# Side-chain replacements in a minibinder against a cyclophilin-like domain

The binder covered a surface of tryptophan and tyrosine side chains, bordered by an acidic patch and a proline-bearing loop. This surface belonged to the cyclophilin TM1367-like domain-containing protein from Thermoplasmata. All structures were computed, and effects on binding were judged from the modelled interfaces rather than measured.

Target sequence, possibly one domain of the protein: MDILCDVDGGISLKIRVREDATPTTEALLSALPFEGCASRWGDEVYFGAPFHTLLEEDARADMDVGEVAYWPDGDALALFFGKTPASIDDRPRAYSKCNVVGRMVSDPTILGAVRPGTRIRLSRL

Starting binder, 78 residues: SREEERREKAKEITREIAKRLFENPEEDPLEIFKEYAKELLARMSRKTFALIQLELVDLAEDKTLEEALEIIEKKFFN

Binder helix 3 supplied most of the starting interface. Its A50, L51, Q53 and L54 lay against the aromatic surface formed by target W41, Y46, W71 and Y95, while its R46 and K47 formed salt bridges with target D73 and D75, respectively. Each round made replacements in the incumbent, the best binder design up to that point.

## The rim of the aromatic surface

Round 1 tested L30R in helix 2, where leucine had packed against target W41, A86 and Y95. Predicted binding was greatly improved, and the variant became the incumbent. R30 kept only the Y95 contact, and the pose shifted. Binder A50 reached target D73, and binder V57 and N-terminally adjacent helix 3 residues stayed at the site, with V57 and D58 now meeting target W41. Binder K47 lost its salt bridge, while L51 and V57 lost their packing against target W71 and P85, respectively. Arginine can lie favorably against an aromatic ring, but the gain may equally have come from the new pose.

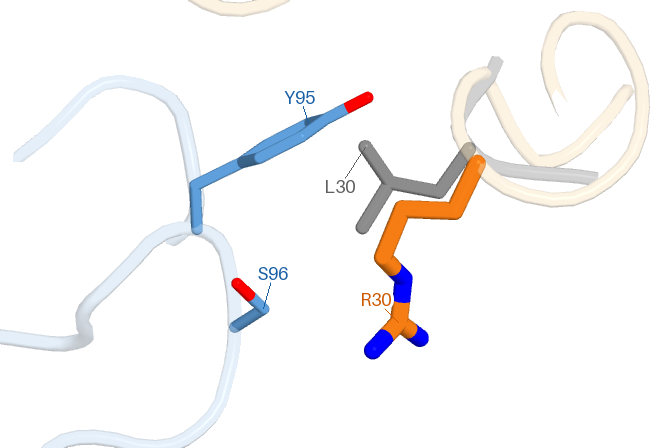
L30R near target Y95 and S96, with the old binder laid onto the new pose, the old side chain gray, the new one orange and target residues blue. In every panel, a dashed line is a polar contact in that particular model; a bond that most other predictions lack is treated as absent in the text.

Round 2 made K47L, replacing a lysine that rested against target G74. The modelled interaction became much weaker, and the binder could not be placed reliably. Even without a salt bridge, a positive charge probably suited the neighboring target D73 and D75.

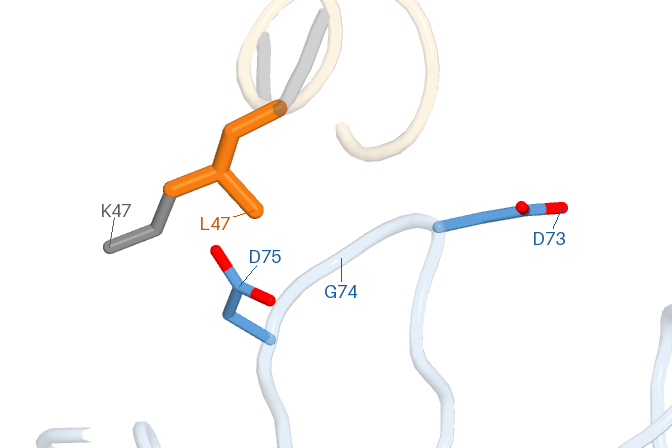
K47L near target D73, G74 and D75, with the variant laid onto the earlier pose.

Round 3 combined K38E/D58N. K38 had no lasting contact with the target, whereas D58 lay against target W41. The pair was predicted to boost binding and was carried forward. E38 stayed off the interface, and N58 kept the tryptophan contact. A neutral amide may be easier to bury beside a ring than a carboxylate, although neither replacement was tested alone.

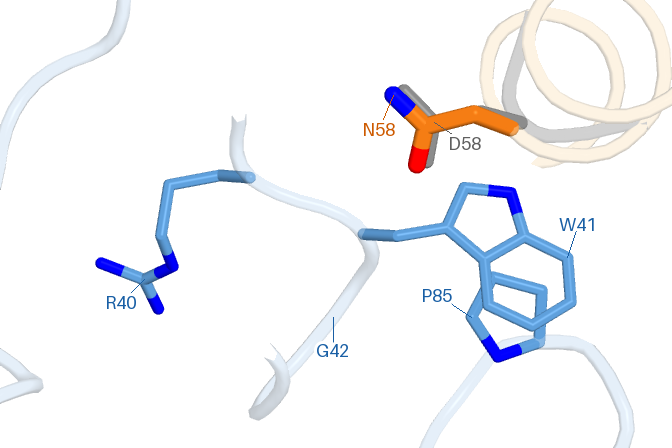
D58N with target R40, W41, G42 and P85.

In round 4, E61M replaced a glutamate that touched target P85. Predicted binding was essentially unchanged, so the incumbent stayed. Methionine met the same proline, suggesting that this edge accepted either a charged or a nonpolar side chain.

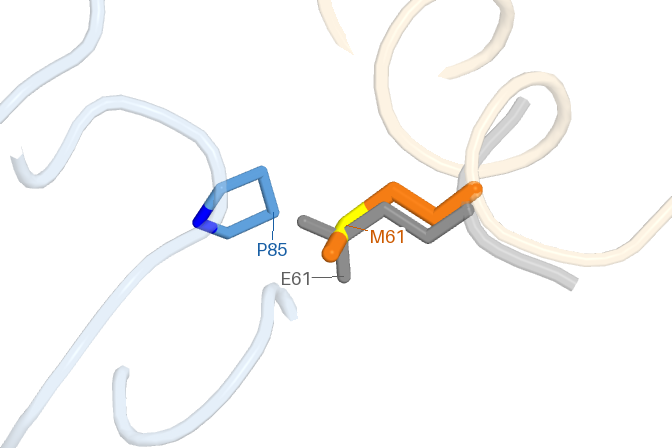
E61M beside target P85.

## The supporting helices and the P85 edge

Round 5 introduced R2K/L41E in binder helices 1 and 2, where neither original residue steadily touched the target. Predicted binding was reduced, and the pair was dropped. Both new residues remained outside the interface, although binder F33 gained a contact with target Y95. The contacts did not explain the loss; a charge in place of leucine may have disturbed the binder's own packing.

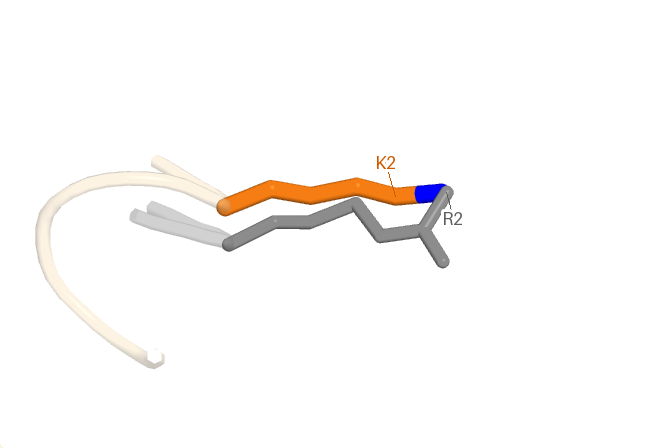
R2K, with no target residue close enough to draw.

Round 6 tried R20K at another helix 1 position outside the interface. The modelled interaction was about as strong as before, and the replacement was not kept. Lysine preserved the charge and likewise found no target partner.

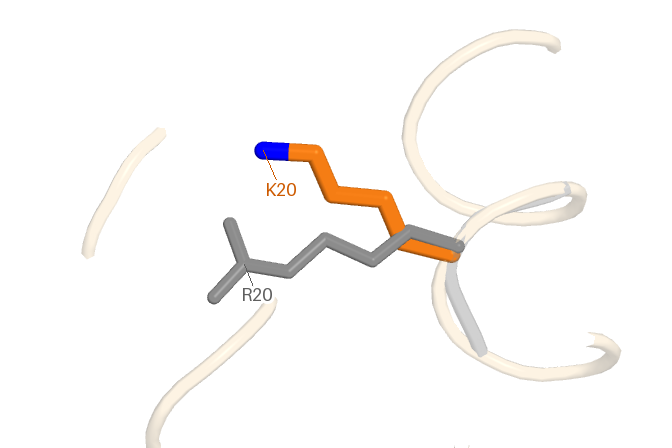
R20K, with no target residue within drawing range.

R6E, in round 7, reversed the charge of a helix 1 residue that also lacked a stable target contact. Predicted binding held level, leaving the incumbent in place. E6 did not engage the target either, so its charge was probably too remote to matter.

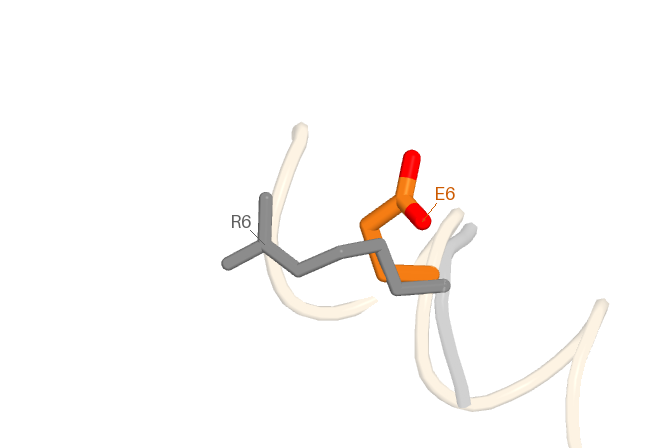
R6E, with no target residue near enough to appear.

Round 8 joined K11R/R20K/E61M, of which only position 61 had touched the target, at P85. No appreciable change in binding was predicted, and the set was not adopted. M61 again lay against the proline, while the two conservative helix 1 replacements stayed clear of the target.

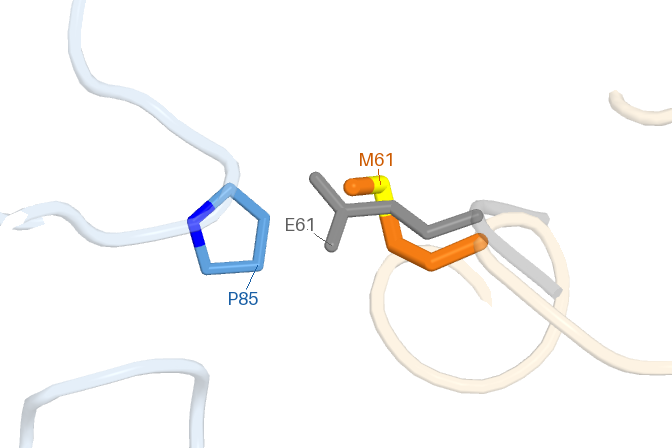
E61M from round 8, next to target P85.

Round 9 joined R2K/I17A/E61M, again pairing two helix 1 positions outside the interface with the glutamate on target P85. The modelled interaction got stronger, and all three replacements entered the incumbent. M61 retained the proline contact, and K2 and A17 made no steady ones, so the contacts offered no explanation. I17A was the only previously untested replacement and might have adjusted how the helices packed, but its effect was not isolated.

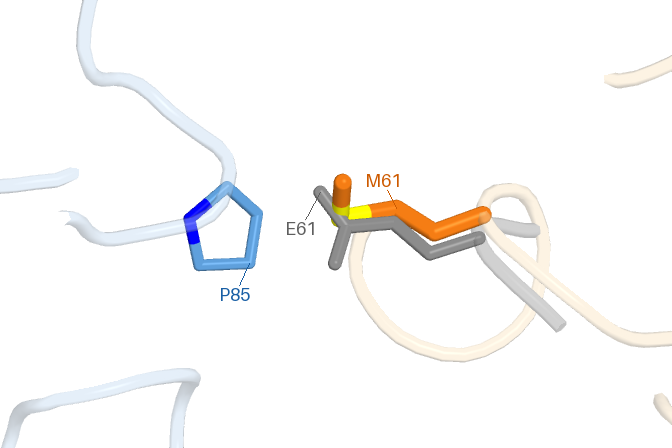
E61M from round 9, next to target P85.

## The aromatic center and the acidic patch

Round 10 made P29V in helix 2, where proline only grazed target Y95. This was predicted to diminish binding sharply, and P29 was retained. Valine actually packed more fully against the tyrosine. The loss may therefore have reflected a role for proline in shaping the start of the helix, directly before binder R30.

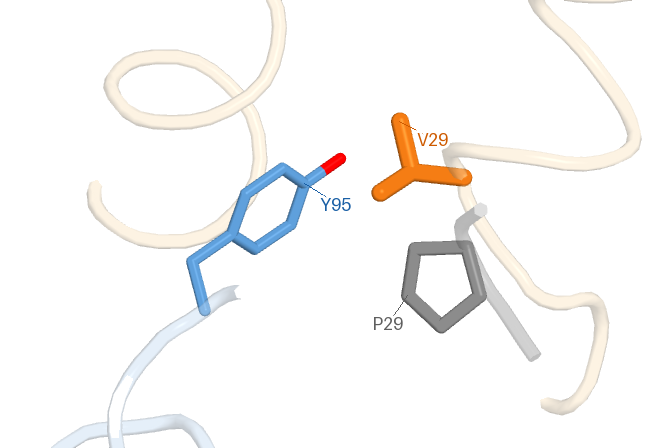
P29V beside target Y95.

In round 11, K47Y/N58M replaced residues lying against target G74 and W41, respectively. Predicted binding was greatly reduced, and the incumbent stood. Both new side chains kept those partners, and binder L51 gained a contact with target Y46. Removal of the charge near the acidic patch was a plausible cause, as in round 2, though N58M could have contributed.

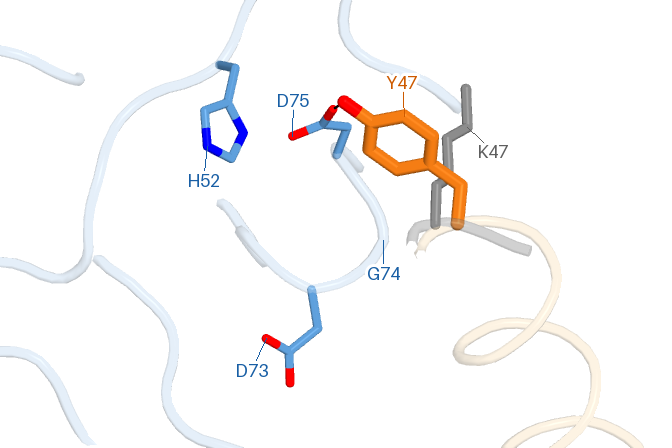
K47Y with target H52, D73, G74 and D75.

Round 12 tested K47N/L54F. K47 adjoined target G74, while L54 nestled among target W41, Y46, W71 and Y95 and made a backbone hydrogen bond to W41. The modelled interaction got far weaker, and the pair was discarded. No dependable binding arrangement emerged. Phenylalanine may have been too bulky for the site, but the loss of lysine could have been sufficient alone.

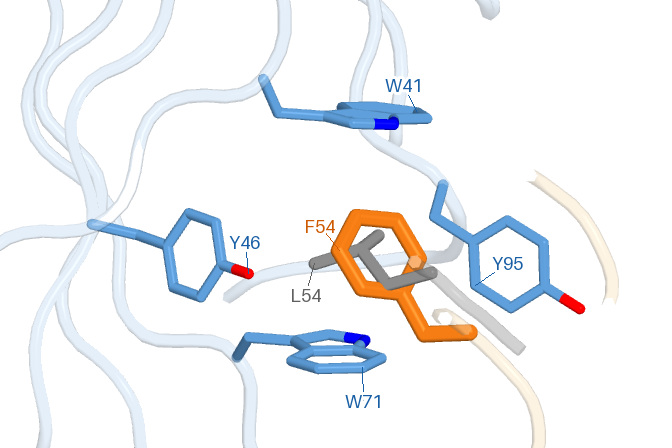
L54F among target W41, Y46, W71 and Y95.

Round 13 applied R30I/L54S/M61K to residues that contacted target Y95, the aromatic cluster and P85, respectively. Predicted binding fell steeply, and none was kept. The model gave no trustworthy placement from which to read contacts. Small, polar serine would be expected to fill the leucine's site poorly, although its effect could not be separated from the other two.

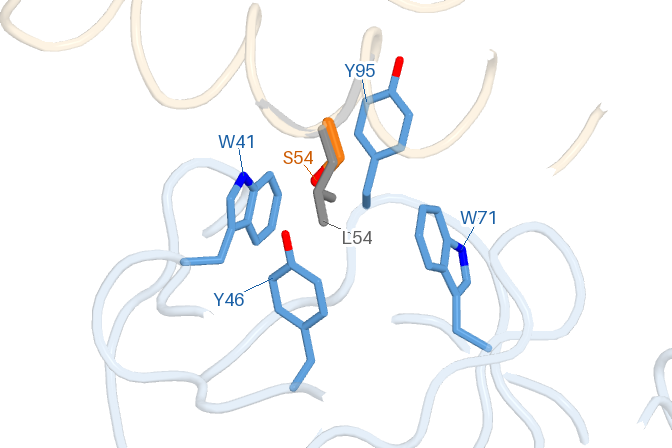
L54S with target W41, Y46, W71 and Y95, the variant laid onto the earlier pose.

## Around target Y95, W41 and W71

Round 14 introduced Q53F/N58Y. Q53 had both packed against and hydrogen-bonded to target Y95, and N58 had touched target W41. The pair was predicted to diminish binding greatly and was set aside. F53 lost steady contact with the target, whereas Y58 spread across target R40, W41, G42 and P85. Binder R30 also gained a hydrogen bond to the backbone of target Y95. These additions apparently could not make up for the glutamine, or Y58 carried a cost of its own.

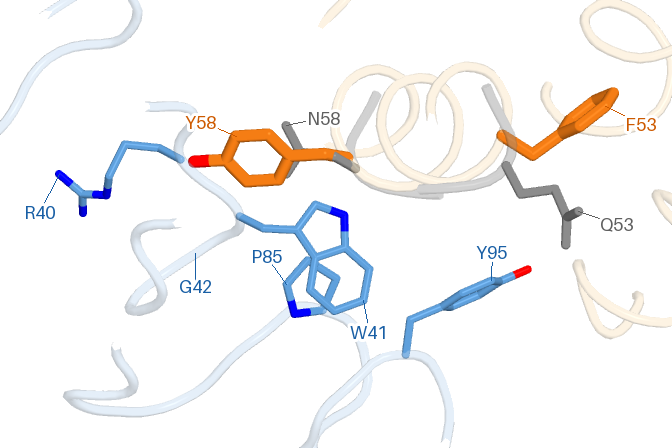
N58Y and Q53F with target R40, W41, G42, P85 and Y95.

Round 15 changed the same partners of target Y95 and W41 through Q53F/N58E. Again the modelled interaction was much weaker than the incumbent's. This time F53 did lie against Y95, while E58 met target R40 and W41 and hydrogen-bonded to the backbone of target G42. Binder R30 again bonded to the Y95 backbone, binder V57 reached target P85, and binder A50 left target D73. Both variants lacked the glutamine's hydrogen bond, making that a likely shared cause, though both also gave up N58.

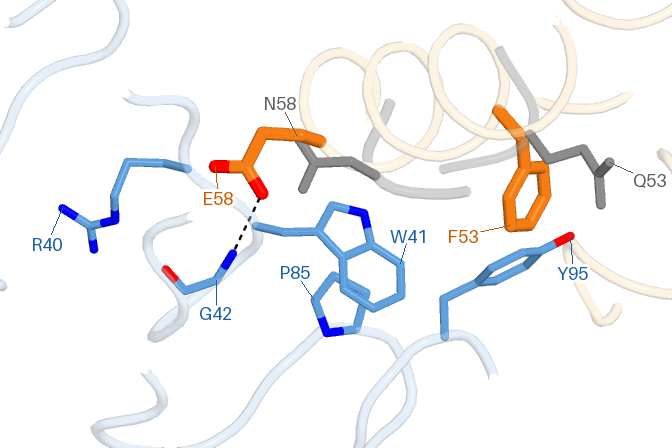
N58E and Q53F with target R40, W41, G42, P85 and Y95.

In round 16, R30Y/K47I replaced the basic residues on target Y95 and G74. A large reduction in binding was predicted, so both originals stayed. Y30 contacted target Y95 and S96, but I47 merely brushed target D73, G74 and D75. The result fitted a preference for lysine at the acidic patch and left the effect of R30Y unresolved.

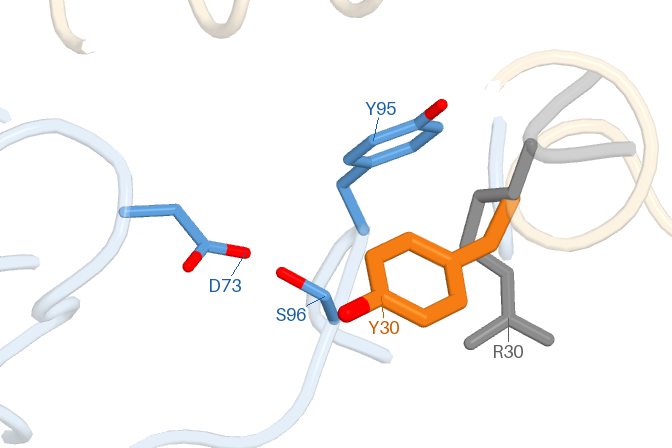
R30Y near target D73, Y95 and S96.

Round 17 made A50I/Q53E, where alanine had sat against target W71 and D73 and glutamine had bonded to target Y95. Predicted binding was severely reduced, and the incumbent remained. The complex could not be modelled with confidence. Isoleucine may have crowded a close approach, and glutamate may have brought an unfavorable charge toward an already acidic surface.

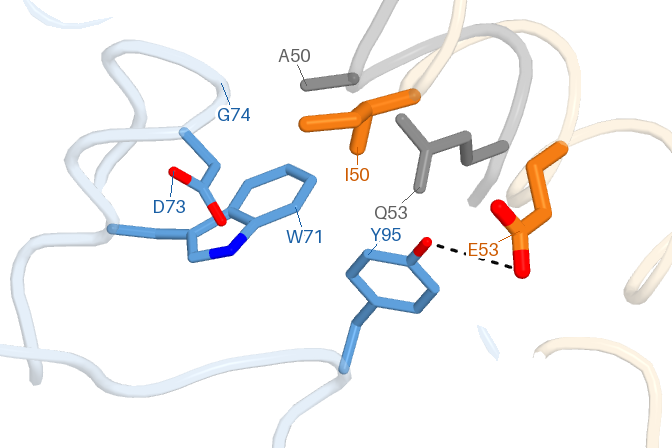
A50I and Q53E with target W71, D73, G74 and Y95.

Round 18 tested L51M/L54M/N58D. L51 had lightly touched target Y46 and W71, L54 had occupied the aromatic cluster, and N58 had rested on target W41. The modelled interaction got weaker, and the set was not adopted. M51 packed against target Y46, W71 and G74, M54 preserved the leucine's contacts, and D58 touched target W41 and P85. The broader contacts did not account for the decline, which may have come from methionine's flexibility or the restored charge at position 58.

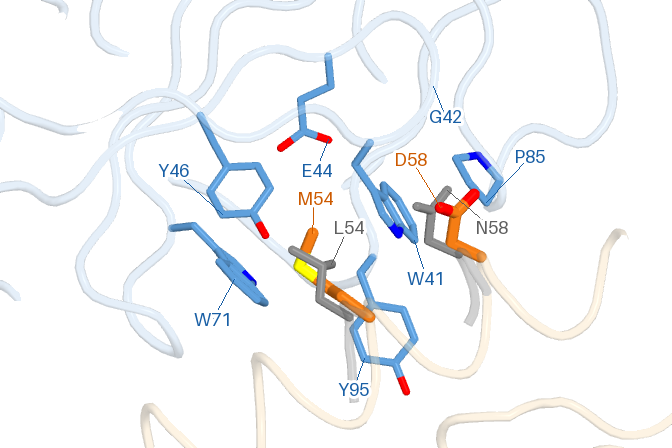
L54M and N58D with target residues including W41, Y46, W71, P85 and Y95.

## The interface as a whole

The best design was the one from round 9, carrying R2K/I17A/L30R/K38E/D58N/E61M. Its interface was modelled with confidence, and its predicted binding was greatly improved over the start.

Final binder: SKEEERREKAKEITREAAKRLFENPEEDPREIFKEYAEELLARMSRKTFALIQLELVNLAMDKTLEEALEIIEKKFFN

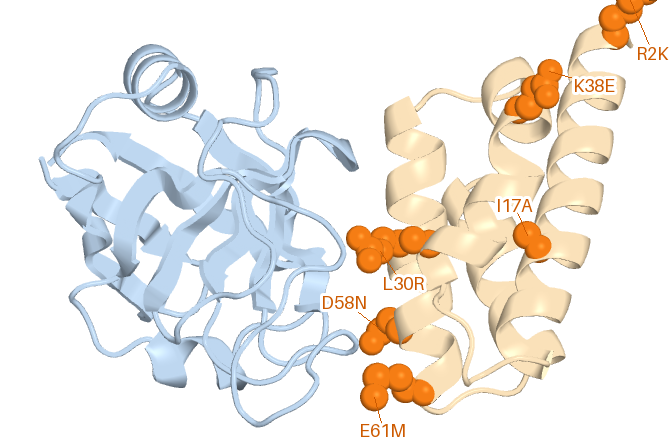
The final complex, with the target pale blue, the binder pale orange and side chains that differ from the start as orange spheres.

The predictions favored a helix that placed a leucine, binder L54, among target W41, Y46, W71 and Y95, with a backbone hydrogen bond to W41. Around it they favored a small A50 against target W71 and D73, a hydrogen-bonding Q53 at target Y95 and a neutral amide, N58, at target W41, although these preferences came from combined replacements. Binder V57 added nonpolar packing on target W41 and Y95 but was never varied.

Single replacements gave firmer support to R30 over leucine beside target Y95, to P29 just before it, and to a positively charged K47 at the target's acidic patch. Binder position 61 accepted either glutamate or methionine at target P85. The predictions argued against removing K47 or P29, enlarging A50, exchanging L54 or giving up the Q53 amide. They also disfavored adding contacts for their own sake, since several variants touched more of the target yet were predicted to bind less well.